Target, a plasmid maintenance system antidote protein from Rhodospirillales: MTDQIPLVRNRRPREPGYLLATYYLEPRGISVTRFAQAAGLTRKHVSNIIHGHASVTPETAVRFALVLGTEPHYWLNLQNAVDLFDARQRVQSNPTLEVGAFALPAAE
Starting binder, an 81-residue minibinder: SIVDKLEKALLKEIEEGEVSEENAKEMKSLMAKLKAAEGNKKEMREVLNKLMEVAFQVFNIPSDELEKQVKKLAKELYSDN

This is the structural model for those sequences.
Amino acid sequence: MTDQIPLVRNRRPREPGYLLATYYLEPRGISVTRFAQAAGLTRKHVSNIIHGHASVTPETAVRFALVLGTEPHYWLNLQNAVDLFDARQRVQSNPTLEVGAFALPAAE
Amino acid sequence: SIVDKLEKALLKEIEEGEVSEENAKEMKSLMAKLKAAEGNKKEMREVLNKLMEVAFQVFNIPSDELEKQVKKLAKELYSDN
């Protein structure tokens, strides 16, 4: 009679740009143009990241981190989560993969 | 209050998630600092930013309630300055 809440969610993670716009820019009243200027990026590039049309690269992650006072790995980890989810979807749609073919225990 | 509702949502998500003891301890410590900072918007902003940094990495897709309370607090903290 105890309901269990699912521990694993199979939904696409939020894009880093969504988190940037929603939790950092909007609440602080910072425009995309002003943020781009502070980060040394074009408005178009930041807008592409916000809308999921461009990935956060290591250089961009450093720029975001310096402007916002976060750790650079934070932005890269967010991007990696999205990229891994998308990669799993692509790989799962191709059934020729030999799962575990070379997953052997160490002989030590 | 907004802070109390945020705490309730965070603790529920920690309990229901597969969160390491280290991450749970860090988020709970930051939540305690946030409550202690009530009345000081500048300090609350700093603590909330640190809490978001940890929480969003731990919870790739936060629950609707956690997301709601984070957004609400963030808007409150930046609205009157």

The target is annotated as a transcriptional regulator, and the sequence shown may be only one domain of it. The site combines two helical stretches, one running from Y18 to R28 and the other around Y74, N77 and L78, with loop residues R9 to R14 and T70. It is rich in tyrosine and arginine, so it offers both aromatic surface and positive charge.

The starting binder covers it with two helices and the loop between them. On helix 3, N49 hydrogen-bonds to target R28, M52 and F56 cover the target's tyrosines, and E53 and Q57 face Y74. In the loop, I61 lies along the arginine-rich segment. On helix 4, E67 forms a salt bridge with target R14, V70 and K71 touch Y23, K75 pairs with E26, and Y78 closes the far edge at P27 and R28.

Structures and outcomes alike are computed predictions of interface quality, with no experiment behind them. Each step is compared with the reference, the best design so far, which at first is the starting binder.

## Step 1: position 53

Checked E to W at position 53 in silico; it looks like a large binder downgrade, and the reference stays. In the reference, E53 sits on helix 3 against target T70 and Y74. With W53, the model no longer places the binder with any confidence, so there are no new contacts to read. One possible reason is the loss of the glutamate's negative charge.

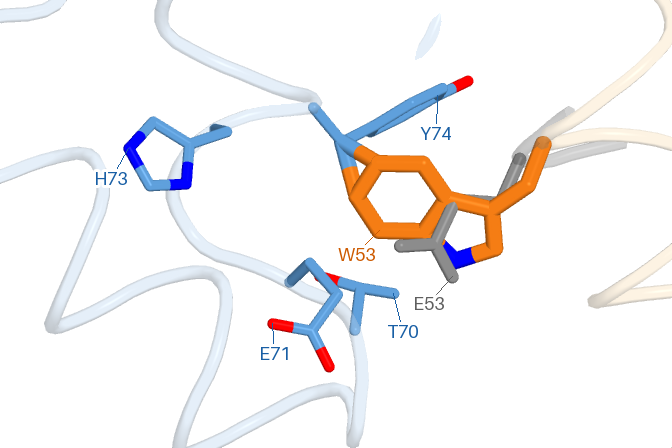
E to W at position 53, with the old side chain in gray, the new one in orange and target residues T70, E71, H73 and Y74 in blue. Only one of the repeated predictions is pictured each time, with dashes for its possible hydrogen bonds; a bond that most other predictions lack is treated as absent in the text.

## Step 2: positions 16 and 53

Binder with E to D at position 16 and E to H at position 53: predicted to be a far weaker hit than the reference, which is kept. E16, on helix 1, has no steady contact with the target, while E53 touches T70 and Y74. The variant has no trustworthy predicted pose. Histidine lacks glutamate's acidic group, which may matter here, but the two mutations came together and this step cannot separate them.

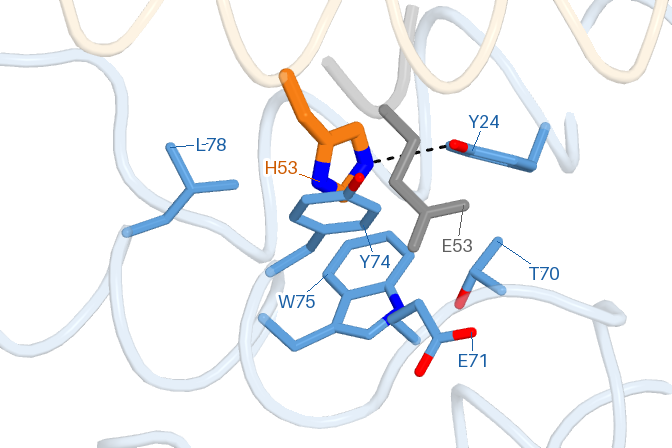
E to H at position 53, shown with target residues Y24, T70, E71, Y74, W75 and L78.

## Step 3: position 53

Honestly, the E to R mutant at position 53 looks like a big step backward in the predictions, and the reference is unchanged. Arginine is long and polar, as glutamate is, but it carries the opposite charge. The contacts of E53 with target T70 and Y74 are replaced by no dependable placement at all. The reversed charge is a plausible cause.

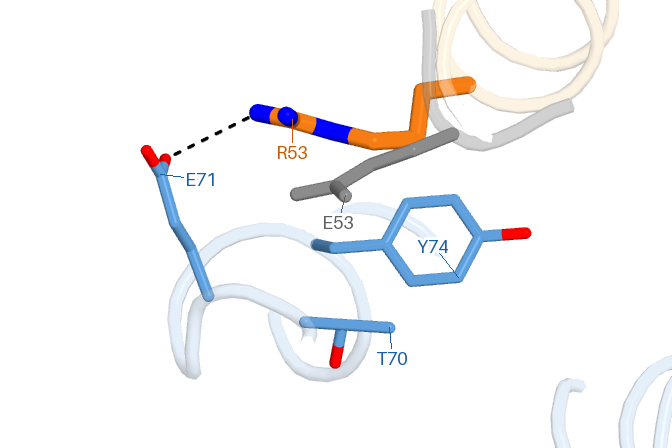
E to R at position 53, shown with target residues T70, E71 and Y74.

## Step 4: position 78

Checked Y to F at position 78 in silico; it looks like a binder downgrade, a plain one, and the reference stays. Y78 sits on helix 4, resting against target P27 and R28 and hydrogen-bonding to R28. F78 keeps the ring against both residues but, without the hydroxyl, loses the hydrogen bond, which probably accounts for some of the drop. Two neighboring contacts also disappear: I61 with P13, and A74 with P27.

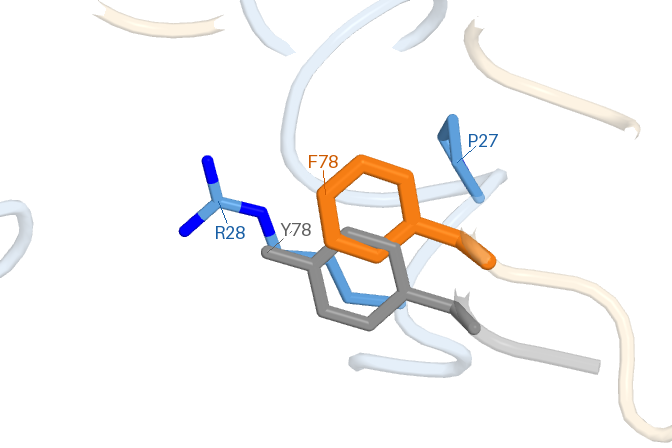
Y to F at position 78, shown with target residues P27 and R28.

## Step 5: position 53

Binder with E to I at position 53: a far weaker hit than the reference, as modelled, so the reference carries on. Isoleucine is greasy and uncharged, and it might seem suited to the side of Y74. Yet the binder again has no reliable predicted pose. The inference is that greasy surface does not make up for the missing acidic group.

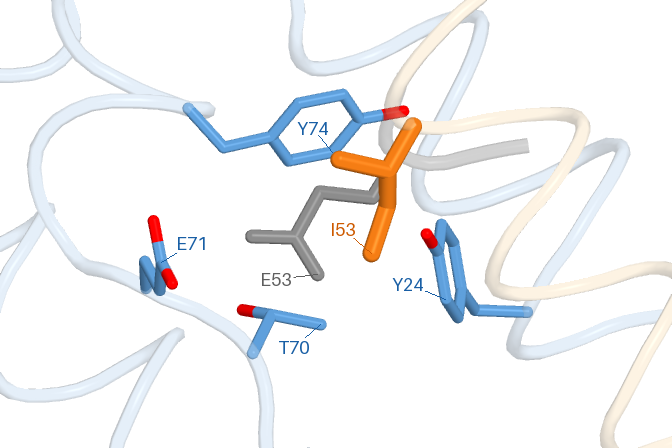
E to I at position 53, shown with target residues Y24, T70, E71 and Y74.

## Step 6: positions 12 and 49

Honestly, the double mutant with K to L at position 12 and N to H at position 49 looks like a large step backward by prediction. The reference is retained. K12, on helix 1, has no steady target contact; N49, on helix 3, hydrogen-bonds to target R28. The variant's pose is not predicted with confidence. Losing the asparagine's bond to R28 could contribute, but the K12 mutation was made at the same time, so the blame cannot be assigned.

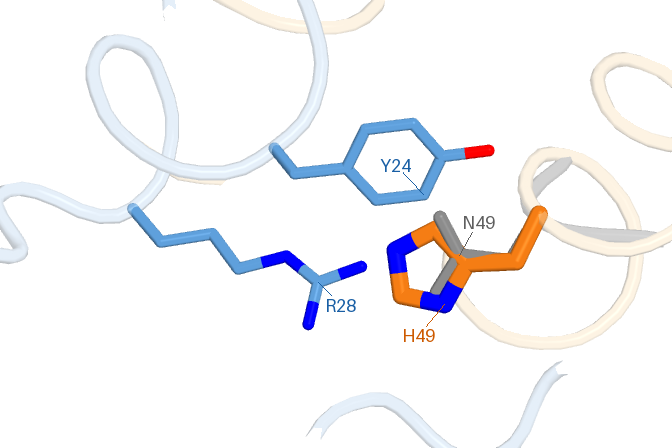
N to H at position 49, with the variant laid onto the earlier design's pose, shown with target residues Y24 and R28.

## Step 7: position 56

Checked F to Y at position 56 in silico; it looks like a severe binder downgrade, and the reference stays. F56 lies in the middle of helix 3's contact surface, against target L19 and Y23. The mutation adds only a hydroxyl, yet the confident placement is gone. A likely reason is that this greasy contact has little room for an added polar group.

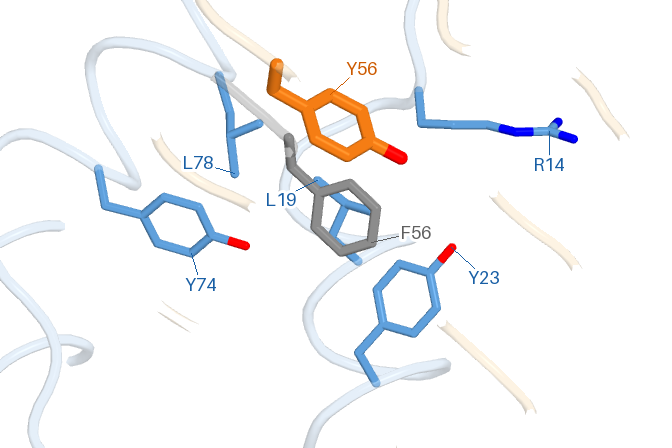
F to Y at position 56, shown with target residues R14, L19, Y23, Y74 and L78.

## Step 8: position 16

Binder with E to M at position 16: a comparable hit to the reference, by prediction, and not carried forward. Neither E16 nor M16 makes a steady contact with the target. Swapping a charged side chain for a greasy one therefore changes little at the interface, which fits the flat result.

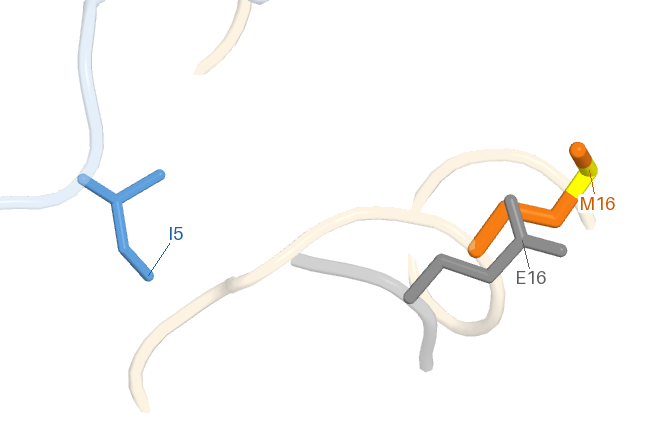
E to M at position 16, shown with target residue I5.

## Step 9: position 53

Honestly, the E to A mutant at position 53 looks like a major step backward in the model, and the reference holds. Alanine removes most of the side chain and brings in nothing bulky or charged. Even so, the contacts with target T70 and Y74 give way to an uncertain pose. That suggests the glutamate itself contributes something, rather than merely being a spot where large replacements clash.

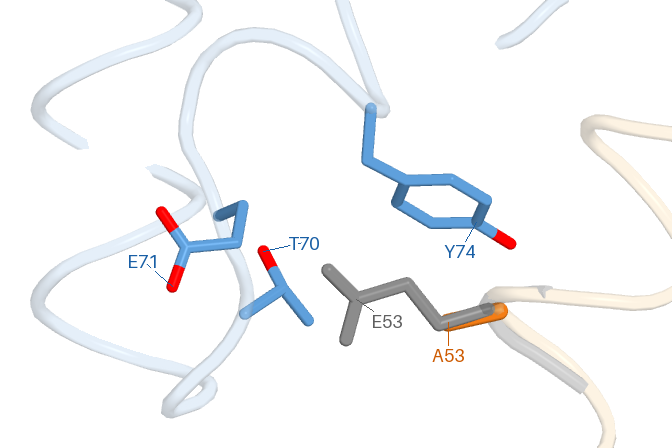
E to A at position 53, with the variant laid onto the earlier design's pose, shown with target residues T70, E71 and Y74.

## Step 10: position 78

Checked Y to V at position 78 in silico; it looks like a large binder downgrade, so the reference stays. V78 still touches target P27 and R28, but it has neither the aromatic ring nor the hydroxyl that bonds to R28. The salt bridge between the binder's K75 and target E26 is also lost. Losing both ring and hydroxyl is a reasonable explanation for the size of the drop.

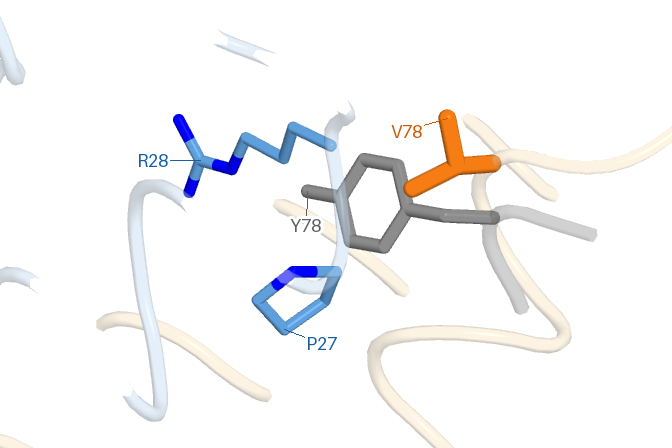
Y to V at position 78, shown with target residues P27 and R28.

## Step 11: positions 63 and 67

Binder with S to A at position 63 and E to K at position 67: a far weaker hit than the reference, according to the predictions, and the reference remains. S63, in the loop, only grazes target R9. E67, on helix 4, forms a salt bridge with R14 and rests against Y23. The new model has no dependable pose. Lysine would put positive charge near an arginine, a probable problem, though the pair of mutations was not tested separately.

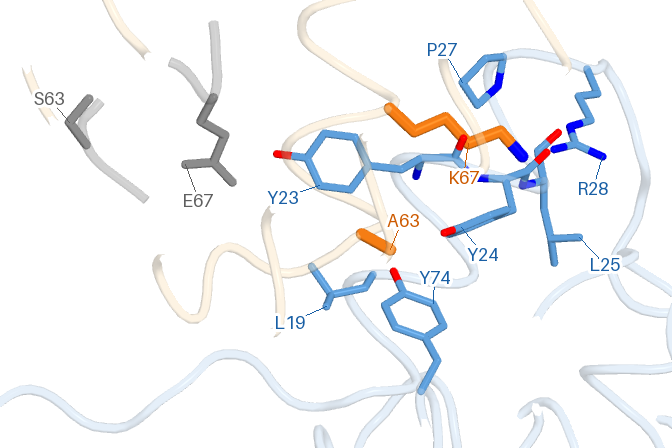
S to A at position 63 and E to K at position 67, with the variant laid onto the earlier design's pose, shown with target residues L19, Y23, Y24, L25, P27, R28 and Y74.

## Step 12: positions 16 and 52

Honestly, the double mutant with E to Q at position 16 and M to F at position 52 looks like a wash in the predictions, and the reference stays. Position 16 remains out of steady contact. On helix 3, F52 covers target Y23 and Y24 just as M52 did, one greasy side chain standing in for another. Two salt bridges vanish, E67 with R14 and K75 with E26, and the contacts do not explain why that costs nothing overall.

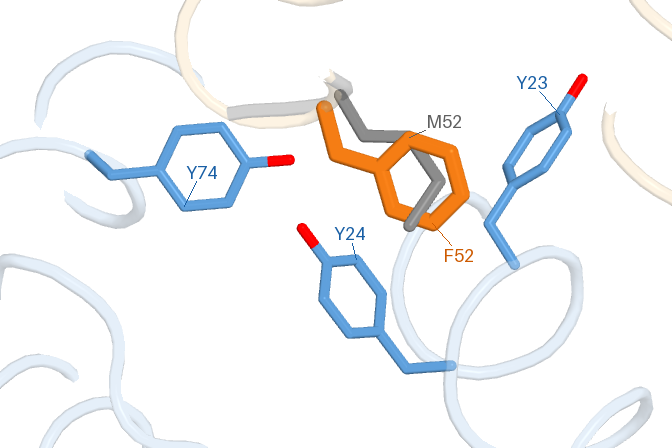
M to F at position 52, shown with target residues Y23, Y24 and Y74.

## Step 13: position 61

Checked I to A at position 61 in silico; it looks like a binder upgrade, and A61 enters the reference. I61 touches target R11, R12 and P13 from the loop, while its backbone hydrogen-bonds to R9. A61 touches only R11, and its backbone bond now goes to R11 as well. The smaller side chain makes fewer contacts, so the contact list does not explain the gain.

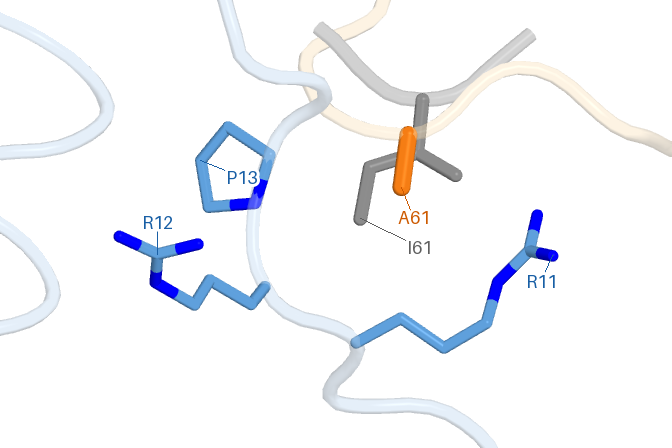
I to A at position 61, shown with target residues R11, R12 and P13.

## Step 14: positions 49 and 78

Binder with N to Q at position 49 and Y to R at position 78: by computation, a far weaker hit than the reference, which keeps N49 and Y78. Q49 touches target Y24 instead of hydrogen-bonding to R28. R78 keeps P27 but loses both its contact and its hydrogen bond with R28, perhaps because like charges repel. Elsewhere, E67 gains a hydrogen bond to Y23 and Q57 loses its bond to N77. The two mutations' shares cannot be told apart.

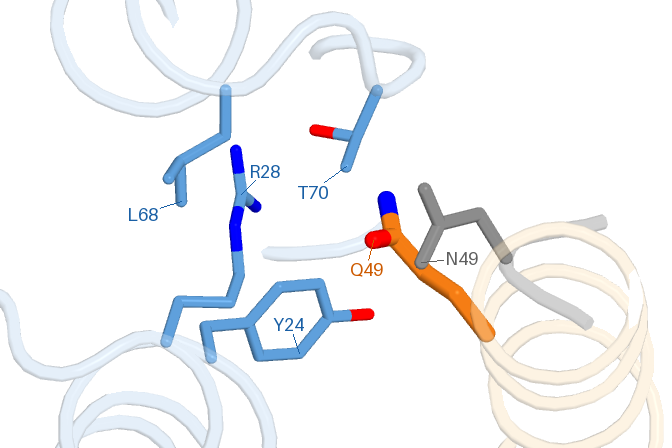
N to Q at position 49, shown with target residues Y24, R28, L68 and T70.

## Step 15: positions 18 and 74

Honestly, the double mutant with E to Q at position 18 and A to L at position 74 looks like an improvement, as predicted, and both mutations join the reference. E18, in a loop, has no steady contact; Q18 makes faint ones with target P6 and L7. On helix 4, A74 reaches only P27, whereas L74 covers Y23 too. The larger greasy side chain is the more visible change, but the pair was tested together.

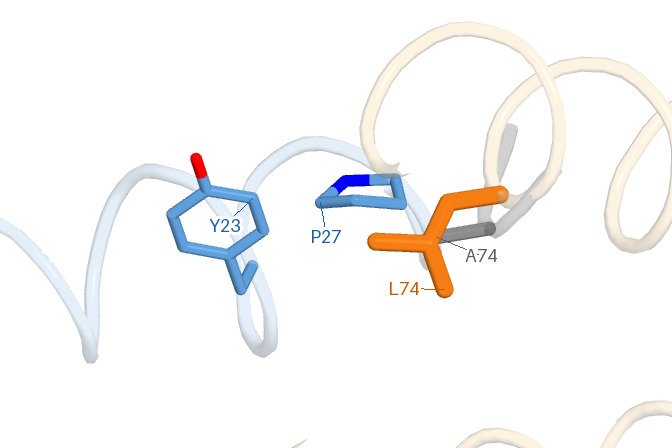
A to L at position 74, shown with target residues Y23 and P27.

## Step 16: position 18

Checked Q to R at position 18 in silico; it looks like a wash, and the reference keeps Q18. R18 gives up the faint contacts with target P6 and L7, and the salt bridge between the binder's E13 and target R9 disappears. Contacts as slight as those of Q18 probably carry little weight.

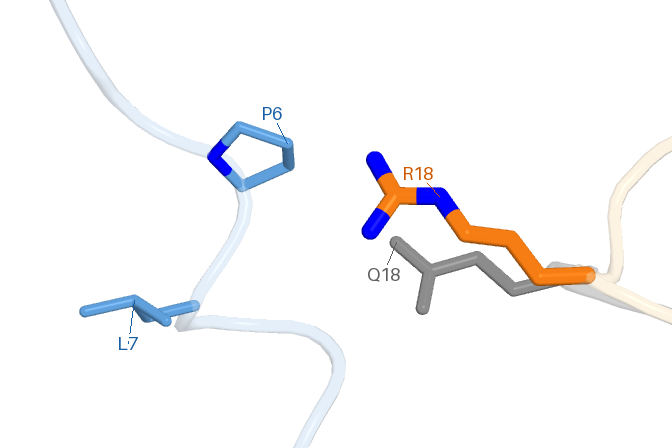
Q to R at position 18, shown with target residues P6 and L7.

## Step 17: positions 13 and 62

Binder with E to W at position 13 and P to Q at position 62: a comparable hit to the reference, by prediction, and neither mutation is kept. On helix 1, E13 has a salt bridge with target R9, which W13 reduces to a light touch. In the loop, P62 bonds to R11 through its backbone; Q62 instead bonds to R11's backbone through its side chain and also touches V8. A61 shifts from R11 to R14. Gains and losses may roughly cancel.

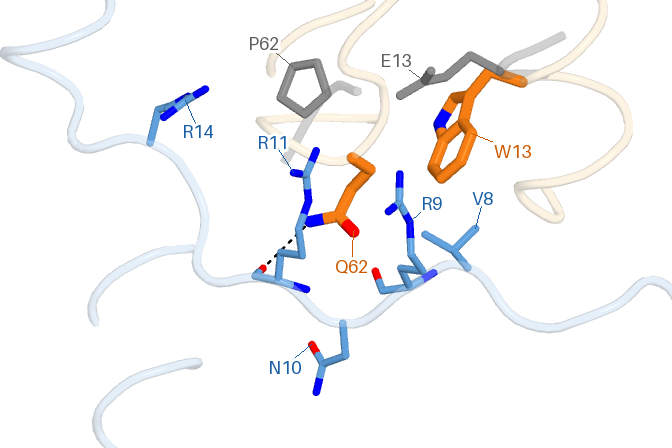
E to W at position 13 and P to Q at position 62, shown with target residues V8, R9, N10, R11 and R14.

## Step 18: positions 48 and 60

Honestly, the double mutant with L to M at position 48 and N to Q at position 60 looks like an improvement in the model, and both mutations enter the reference. Position 48, on helix 3, has no steady target contact before or after. In the loop, N60 touches target P13; Q60 touches P13 and A81, and its backbone bonds to the backbone of R14. K71 loses a hydrogen bond to Y18. Glutamine's extra length may help it reach A81, though the step does not isolate it.

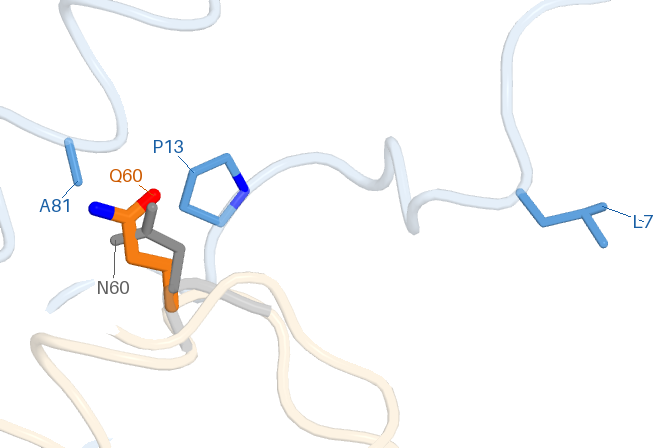
N to Q at position 60, shown with target residues L7, P13 and A81.

## Step 19: position 67

Checked E to N at position 67 in silico; it looks like a binder downgrade, a plain one, and the reference keeps E67. There, E67 has a salt bridge with target R14, hydrogen bonds to Y18 and Y23, and contact with Y23's surface. N67 keeps only the hydrogen bond to Y23, and M52 loses its own contact with Y23. Asparagine has no charge to pair with R14, a likely part of the loss.

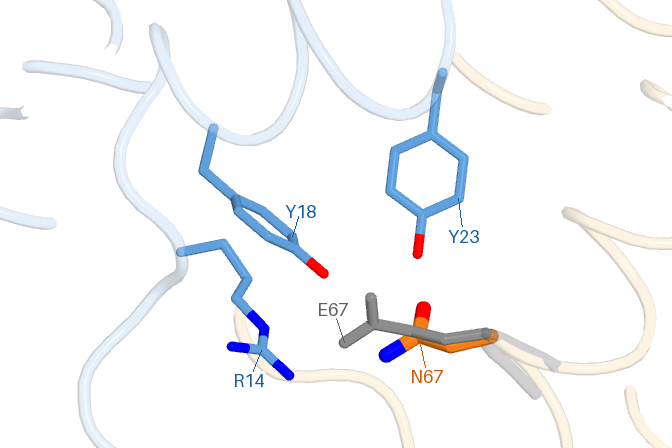
E to N at position 67, shown with target residues R14, Y18 and Y23.

## What this target wants from a binder

The best design overall is the reference from step 18, with Q18, M48, Q60, A61 and L74. It is predicted to be far better than the starting binder.

Final binder: SIVDKLEKALLKEIEEGQVSEENAKEMKSLMAKLKAAEGNKKEMREVMNKLMEVAFQVFQAPSDELEKQVKKLLKELYSDN

The predictions favor a glutamate at position 53, facing target T70 and Y74. Aromatic, basic, greasy and small replacements all fare far worse there, although histidine was tried only alongside another mutation. In the final model, E53 also hydrogen-bonds to the backbone of E71, which hints at why an acidic side chain suits the spot.

Position 56 favors a purely greasy ring against L19 and Y23, and even an added hydroxyl is predicted to hurt. Position 52 also wants a greasy side chain over Y23 and Y24, where methionine and phenylalanine appear interchangeable. Position 78 favors tyrosine, whose ring covers P27 and R28 while it hydrogen-bonds to R28. Phenylalanine loses ground and valine loses more; arginine also did badly, but in a double mutant.

Position 67 favors negative charge near R14. A neutral asparagine is predicted to be worse, and lysine, tested with a second mutation, far worse. Asparagine at position 49 is best left bonded to R28, with the caution that both replacements came with other changes.

In the loop, a small alanine at position 61 is favored over isoleucine. Glutamine at position 60 and leucine at position 74 look promising, but each arrived with a partner. Positions 16 and 18 seem tolerant and are poor places to look for large gains. Above all, the predictions advise against giving up the acidic groups at 53 and 67, adding polarity at 56, or trading away the tyrosine at 78.

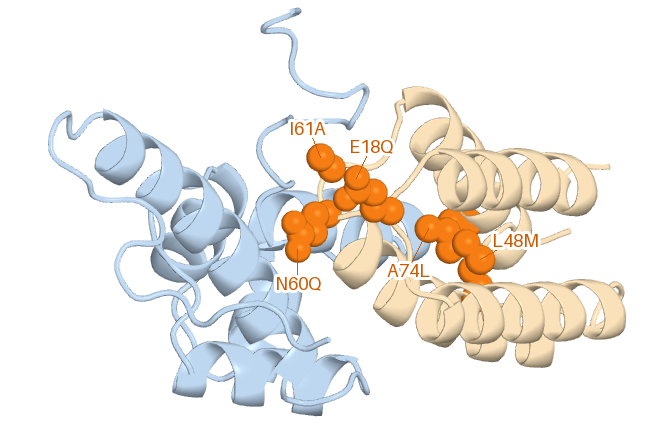
The whole final complex, with the target in pale blue, the binder in pale orange, and the side chains that differ from the start as orange spheres.